Biochemist: A tyrosine on a helix stands out at this site on a fungal serine/threonine-protein phosphatase. The target sequence is: MPGLPSSVDLDECISRLYKKELLAESVIEAICAKTKELLMQESNVVHVQAPVTVVGDIHGQFYDLIEIFKIGGYCPDTNYLFLGDYVDRGMFSVETISLLVCLKLRYPTRVHLIRGNHESRGVTQSYGFYTECSRKYGNANVWHYFTDMFDFLTLSVVINNDIFCVHGGLSPSIHSIDQIKIIDRFREIPHEGPMADLVWSDPDPERDEFSLSPRGAGYTDSGRSHTKAPWPISSGATPTRNVTNSASLRAARDTLSVRRSSRSFSR

The binder, a nanobody numbered sequentially along its chain, starts as: QVQLVESGGGLVQSGDSLRLSCTASGRAVRDLHMGWYRQAPGKRRELVADINLEGKIYYADSVKGRFTISRDNTKDTVYLQMNSLKPEDTAVYYCNAHDFEARREYWGKGTQVTVSS

Here is the predicted structure of the unmutated complex.
């Protein structure tokens, strides 16, 4: 990978991470910085060709991620699209996001990462990732490196110009892919508006599950399910699990079939 | 601009209790992610306990059931109640605050806790 320090060997990093071994803090800083450079060149809407295996929420379930690779194939034999929510709740968010970042850097045209609502400072301070980084490294530096990088994750993917993929849902103010392309994404997820709508799904603040919002129509407005990113102290907003992610996780065990069901975003 | 002052450390016997206090100034404790860390000689600093803005608490496995973190938003103070102390708990204890809105992290100067057999 061009631009990484010579002391950072991506293949060695990936090998260590498959053994669930943490990378050094300085290595995390380097791979996050390089990933920001890579992601800065990506559109808010990334175009991907099938075949590709689509993976929903992971939430630090490192062994589930490994099982997905065992069933679906390891990179680079299989192309992957991850729909966000890599961190929080589970015990191994650091290992999970570290592995995904290394795989993105190693295979940038085969691994695609969409931003979920959990790839934010507001949510990760409340749902486990901040404390996990602090516990594993004795300070919050790694959390800063990852959350700075999260600002650069793309918002959406279109597969074969037919299938629109997003973590949350469509915004009432977004009627075409071109409106997504102009969003200023390189920032913390705002409390409301089109970017917030794209990364959030219907919440259930008292449970680890959320109200189902079927995304069968794809481009229909799932709405601003709660209008705000979670704030730790004043917000009634809650983190949510994307129903699309749950359906897409089931599809992660099979090669995604290309559908030509809607061309309203294909331009 | 946030300052953290720890107090309550000292020398105690194995089995004793201590209560550490950390008073914040420049920012209300309700708006901060507060934590207690400790560092023993020759060891890496480790997270002991933290409490987020919503009151969700984490404890290290080595202190679960013995230590309790709490906060008093009216006094802008975070406490660490340390019961059933062991020689292995001997360390400098540091208060930490993270102001996520300001994107700033603050550390106290630390307070020594020494547990003799």
């Amino acid at each position: 990978m061009p631009g990484l320090p010579s002391s950072v060997d991506l293949d060695e990093c990936i090998s260590r991470l498959y053994k669930k071994e943490l990378l050094a803090e300085s290595v995390i800083e380097a791979i996050c910085a390089k990933t920001k450079e890579l992601l800065m060149q990506e559109s808010n809407v990334v175009h991907v060709q099938a075949p590709v295996t689509v993976v929903g929420d992971i939430h630090g379930q490192f062994y589930d991620l490994i099982e997905i690779f065992k069933i679906g194939g390891y990179c680079p034999d299989t192309n992957y699209l991850f729909l966000g929510d890599y961190v929080d709740r589970g015990m191994f968010s650091v290992e999970t996001i570290s592995l995904l970042v290394c795989l993105k850097l190693r295979y940038p045209t085969r691994v695609h990462l969409i931003r979920g609502n959990h790839e934010s400072r507001g949510v990760t301070q409340s749902y486990g990732f901040y404390t996990e980084c602090s516990r594993k490294y004795g300070n919050a530096n790694v959390w800063h490196y990852f959350t700075d990088m999260f600002d650069f994750l793309t918002l959406s993917v279109v597969i074969n110009n037919d299938i629109f993929c997003v973590h949350g849902g469509l915004s009432p103010s977004i009627h075409s892919i071109d409106q997504i392309k102009i969003i200023d994404r390189f920032r913390e997820i705002p409390h409301e508006g089109p970017m917030a709508d794209l990364v959030w799904s219907d919440p259930d603040p008292e449970r680890d599950e959320f109200s189902l919002s079927p995304r069968g129509a794809g481009y229909t407005d799932s709405g601003r399910s709660h209008t705000k990113a979670p704030w730790p102290i004043s917000s009634g907003a809650t983190p949510t699990r994307n129903v699309t992610n749950s359906a897409s996780l089931r599809a992660a065990r099979d090669t995604l079939s290309v559908r030509r069901s809607s061309r309203s975003f294909s331009r | 601009q946030v300052q953290l002052v720890e107090s309550g450390g000292g020398l105690v016997q194995s089995g004793d209790s201590l209560r550490l206090s950390c008073t914040a100034s420049g920012r209300a404790v309700r708006d901060l992610h507060m934590g207690w860390y400790r560092q023993a000689p020759g060891k890496r600093r480790e997270l002991v306990a933290d409490i987020n803005l919503e009151g969700k608490i984490y404890y290290a496995d080595s202190v679960k059931g013995r230590f309790t973190i709490s906060r008093d938003n009216t006094k802008d103070t975070v406490y660490l109640q340390m019961n059933s102390l062991k020689p292995e708990d001997t360390a400098v204890y540091y208060c930490n605050a993270h102001d996520f809105e300001a994107r700033r992290e603050y550390w106290g100067k630390g307070t020594q806790v020494t547990v003799s057999s």

Where does it sit?

Structural biologist: Against that tyrosine, target Y130, which binder H33, H98 and F100 all touch. Binder D50 hydrogen-bonds to target T131, and binder R103 lies near the like-charged target R121. All structures and binding effects here are computed and would take experiments to confirm. Each variant is compared with the incumbent, the best design so far.

Biochemist: Take two binder edits: Y to H at position 58 in CDR2, and F to W at position 100 in CDR3.

Structural biologist: The variant ranks far worse, with no reliable pose. Y58 rests on target T131 and R135, and F100 on target Q125, Y130 and W143. Histidine may cover too little, or tryptophan may be too bulky.

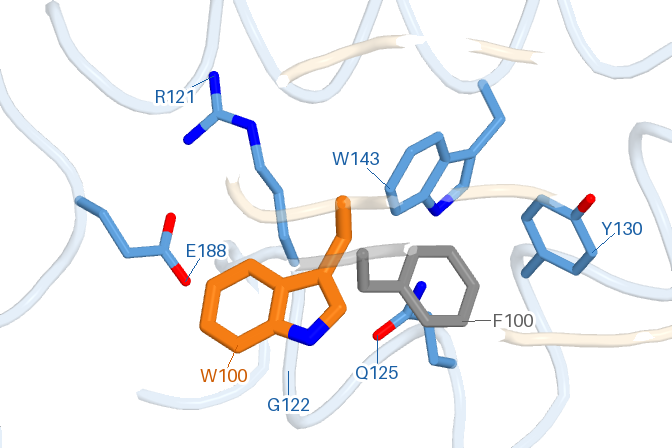
F to W at position 100 near target Q125, Y130 and W143, with the old side chain gray, the new orange and target residues blue. In every panel, a dashed line is a polar contact in that particular model; the description keeps to bonds found in a majority of the models.

Biochemist: What about D to T at position 31 in CDR1, E to R at 54 in CDR2, and F to L at 100?

Structural biologist: That is expected to be a weaker binder, its placement uncertain. D31 has no lasting contact and E54 only grazes target S126, so losing F100's ring is a suspect, though untested alone.

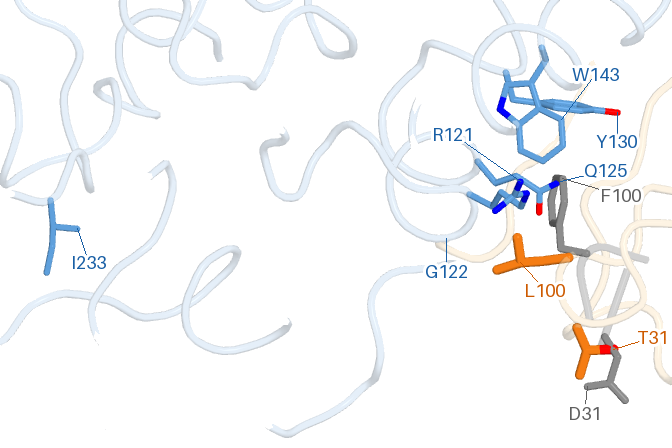
F to L at position 100 and D to T at 31, with target Q125, Y130 and W143.

Biochemist: And H to Q at position 33 in CDR1, with E to T at 105 in CDR3?

Structural biologist: The pair is predicted to be very harmful, leaving no dependable pose. H33 lies against target Y130, which polar glutamine may cover poorly; E105 only brushes the target.

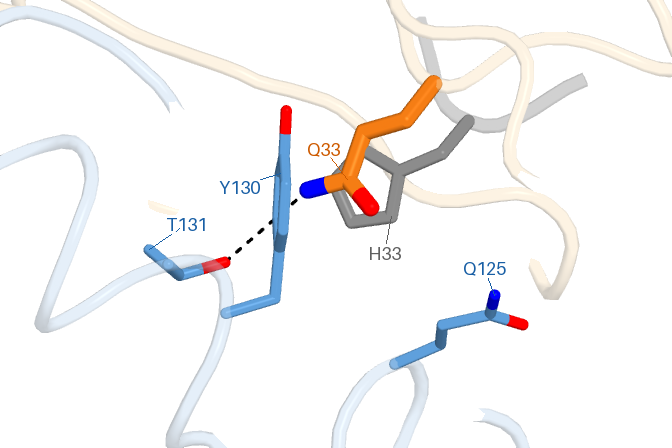
H to Q at position 33, with target Q125, Y130 and T131.

Biochemist: Suppose R to K at position 30 in CDR1, E to T at 54, and F to W at 100.

Structural biologist: It ranks far worse and cannot be placed reliably. R30 has no stable contact to lose. Both variants with W100 fare badly, hinting at crowding beside target W143.

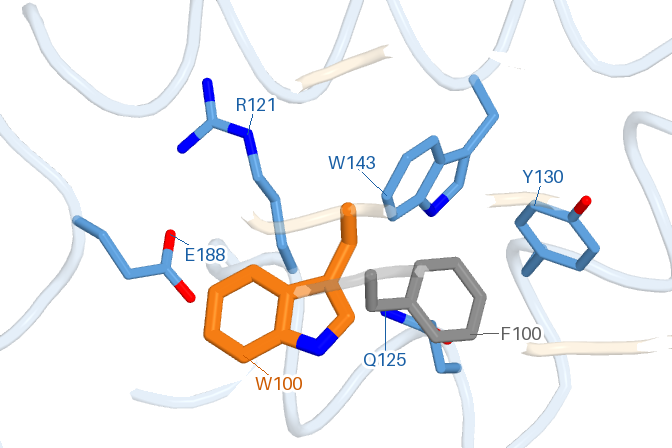
F to W at position 100, with target R121, Y130 and W143.

Biochemist: In CDR2, how about N to V at position 52 and L to P at 53?

Structural biologist: A much weaker binder is expected, with no clear pose. N52 skims target Q125 and S126, while L53 makes no consistent contact. Valine lacks the hydrogen-bonding amide, and proline may distort the loop.

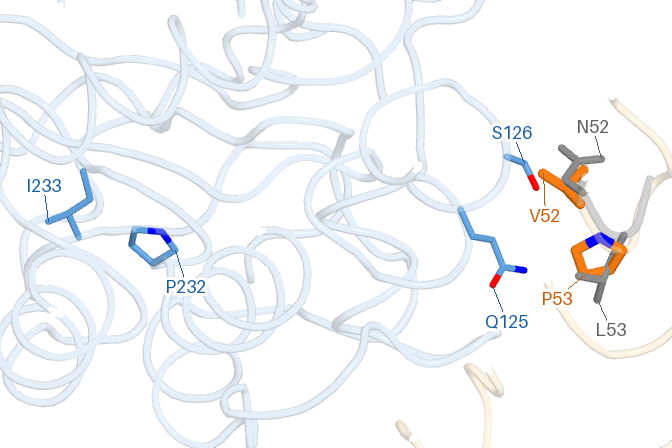
N to V at position 52 and L to P at 53, with target Q125 and S126.

Biochemist: What of E to L at position 54, with R to E at 103 in CDR3?

Structural biologist: These are predicted to be harmless, ranking about level, and the incumbent stays. L54 settles against target S126 and Y127, and binder N52 gains a hydrogen bond to the S126 backbone. E103 removes the like-charge pairing with target R121 but also the packing there, so gains and losses may cancel.

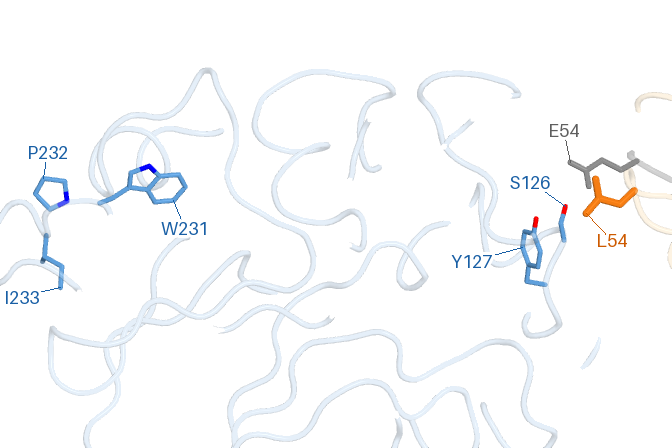
E to L at position 54, with target S126 and Y127.

Biochemist: Consider N to Q at position 52 and L to T at 53.

Structural biologist: The variant ranks worse, and its pose is doubtful. Glutamine keeps the amide but reaches farther, perhaps too far for target Q125 and S126. The edit at 53 could also be responsible.

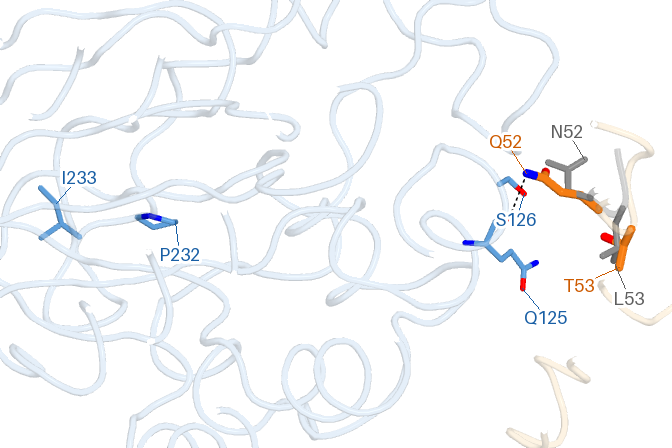
N to Q at position 52 and L to T at 53, with target Q125 and S126.

Biochemist: And D to R at position 31, with L to P at 53?

Structural biologist: They are predicted to be harmful, with no trustworthy placement. Neither original residue holds the target steadily, so contacts don't explain it.

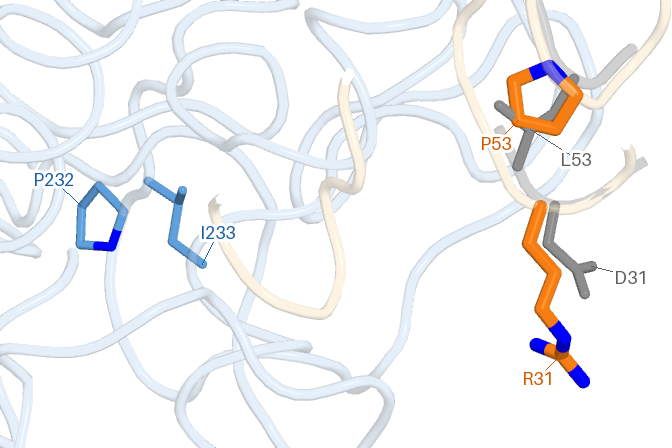
L to P at position 53 and D to R at 31, with target P232 and I233.

Biochemist: What happens with E to R at position 54, F to Y at 100, and R to Y at 103?

Structural biologist: The variant is expected to bind much more weakly, and its pose is unresolved. Tyrosine adds a hydroxyl where F100 meets target Y130 and W143, and burying one can be costly, but the other edits cloud the cause.

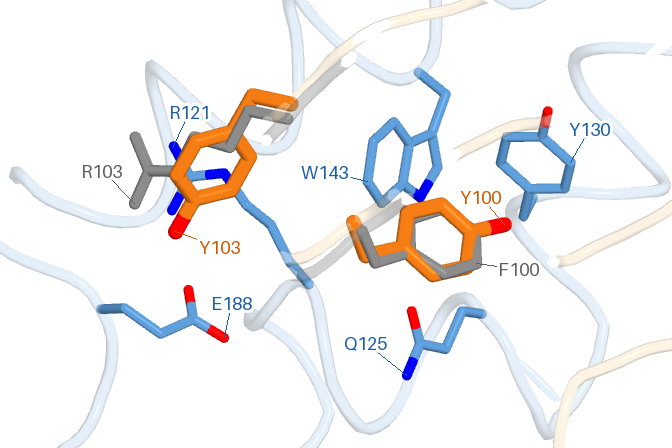
R to Y at position 103 and F to Y at 100, laid onto the earlier design's pose, with target R121, Y130 and W143.

Biochemist: Then E to A at position 54, with R to Y at 103?

Structural biologist: It ranks far worse, with no credible pose. An earlier variant tolerates losing both E54 and R103, so the replacements seem at fault, perhaps a stiff ring beside target R121.

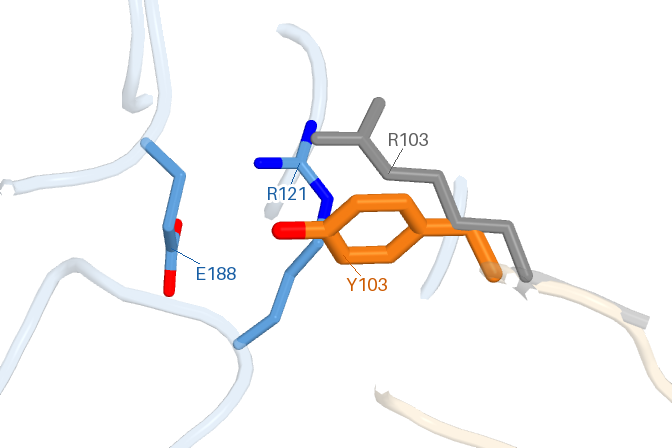
R to Y at position 103, with target R121 and E188.

Biochemist: How about K to Q at position 56 in CDR2, and F to L at 100?

Structural biologist: A weaker binder is expected, again without a firm pose. K56 only grazes target S126 and Y127. Leucine may fit F100's spot poorly, though it never appears alone.

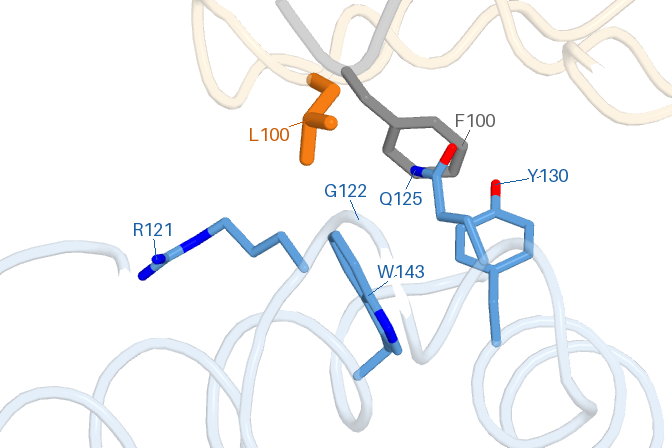
F to L at position 100, with target Q125, Y130 and W143.

Biochemist: Take H to M at position 33, with D to I at 50 in CDR2.

Structural biologist: This ranks better and becomes the incumbent. M33 keeps target Y130 and reaches Q125, while I50 trades the hydrogen bond to target T131 for packing on Y130. Nonpolar cover probably suits that ring, though neither edit is isolated. Binder E105 now hydrogen-bonds to the backbone of target A140, and binder R103 stops resting on R121.

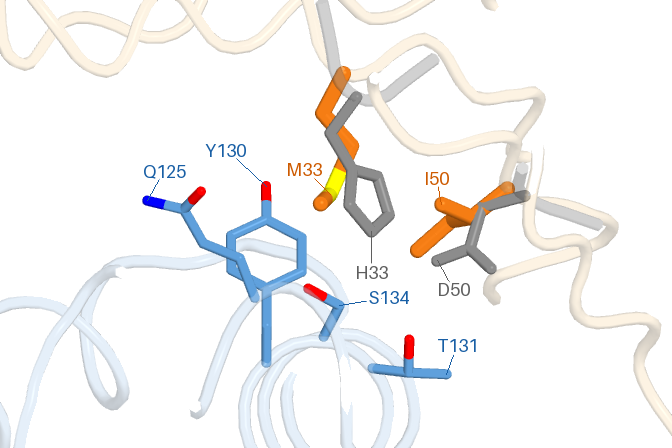
H to M at position 33 and D to I at 50, with target Q125, Y130 and T131.

Biochemist: From there, what about I to Q at position 50, H to T at 98 in CDR3, and E to Q at 105?

Structural biologist: Together they are predicted to be helpful, and all are carried forward. Q50 still lies against target Y130 and adds hydrogen bonds to T131 and S134. The smaller T98 keeps the hydrogen bond to Y130 but gives up target W143 and H144. Q105 holds A140 and bonds to target N141 too. Binder R103 returns to R121 and forms a salt bridge with target D151. The added polar pairings plausibly outweigh the lost contacts.

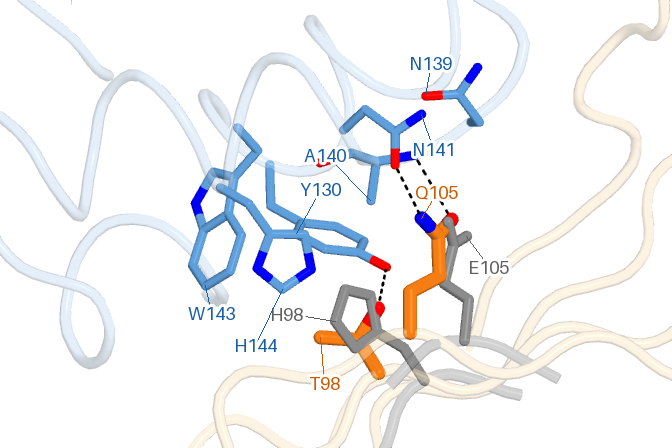
H to T at position 98 and E to Q at 105, with target Y130, A140, N141 and H144.

Biochemist: And T to V at position 98, with R to P at 103?

Structural biologist: That ranks far worse, with no reliable placement. Valine resembles threonine but lacks the hydroxyl to bond with target Y130. Proline cannot pair with target D151 and may kink CDR3.

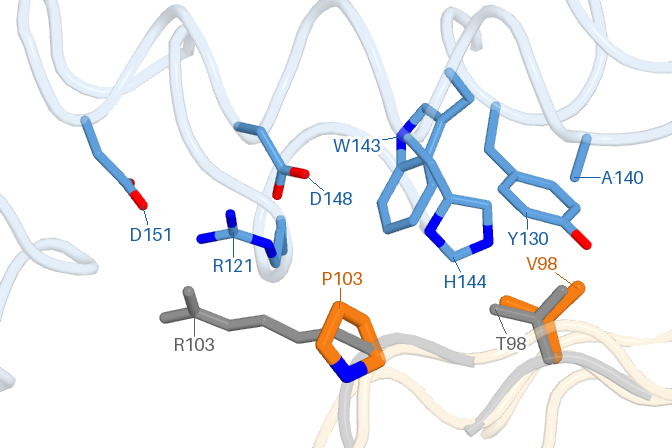
R to P at position 103 and T to V at 98, laid onto the earlier design's pose, with target R121, Y130 and D151.

Biochemist: Suppose E to S at position 54 and F to Y at 100.

Structural biologist: The expected result is a much weaker binder. The pose shifts, and Y100 leaves target Q125 and Y130, touching R121 and W143. E54 hydrogen-bonds to target S126 in the incumbent, but the shorter serine makes no lasting contact. Binder K56 also loses its bond to the S126 backbone, and binder R103 its packing on R121. Either edit could drive the shift.

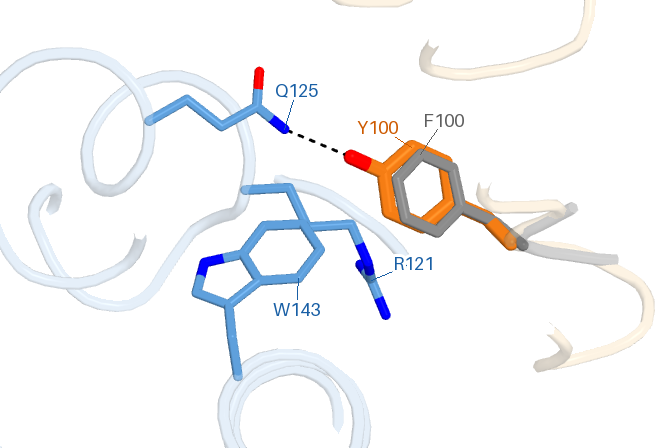
F to Y at position 100, the old binder laid onto the new pose, with target R121, Q125 and W143.

Biochemist: What of T to V at position 98, with R to S at 103?

Structural biologist: The combination is predicted to be very harmful, and the pose is uncertain. Serine is gentler on a backbone than proline, so a kink alone seems an unlikely explanation for both V98 variants. Each removes the side chains that bond to target Y130 and D151, and either loss could matter.

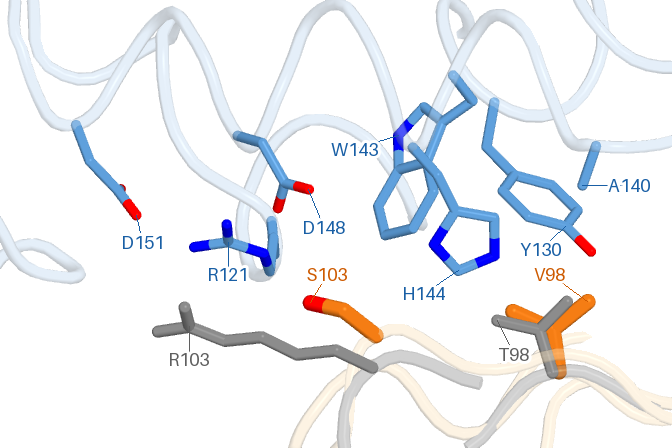
R to S at position 103 and T to V at 98, laid onto the earlier design's pose, with target R121, Y130 and D151.

Biochemist: And F to I at position 100, with E to R at 101 in CDR3?

Structural biologist: The variant ranks better and takes over as incumbent. I100 keeps target Q125 and W143 and exchanges Y130 for R121. Binder M33 now reaches W143, binder R45 hydrogen-bonds to the backbone of target G138, and binder E54 to Q125. Since the leucine variants rank worse, isoleucine's branching may matter, but their backgrounds differ. Position 101 has no steady contact either way, though its charge reversal could contribute.

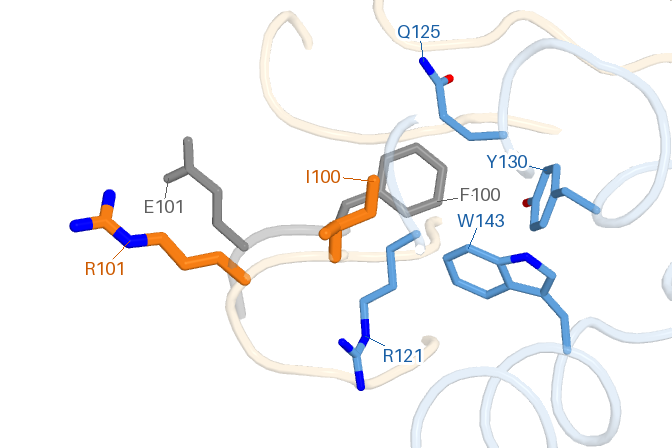
F to I at position 100 and E to R at 101, with target R121, Q125 and W143.

Biochemist: Which design comes out best overall?

Structural biologist: That one, which ranks far better than the start and has a confidently predicted interface. Its sequence is: QVQLVESGGGLVQSGDSLRLSCTASGRAVRDLMMGWYRQAPGKRRELVAQINLEGKIYYADSVKGRFTISRDNTKDTVYLQMNSLKPEDTAVYYCNATDIRARRQYWGKGTQVTVSS

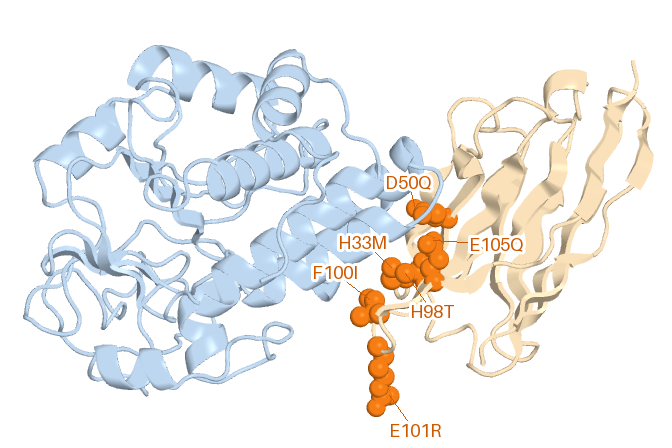
The whole final complex, target pale blue and binder pale orange, with side chains that differ from the start as orange spheres.

Biochemist: So what does this target want from a binder?

Structural biologist: The predictions favor nonpolar cover over target Q125, Y130 and W143, shared between a flexible M33 and a compact I100, with a small hydrogen-bonding residue at binder position 98 facing Y130. Around that core they favor polar partners: binder Q50 for target T131 and S134; N52, E54 and K56 for target Q125 and S126; and Q105 for target A140 and N141. Binder R103 pairs with target D148 and D151 despite the nearby R121. Framework residues Y37, R45, L47 and W107 meet the target between S134 and N139.

They disfavor variants with tryptophan, tyrosine or leucine at binder position 100, valine at 98, proline at 53 or tyrosine at 103. Since edits always come in groups, each of these preferences is an inference.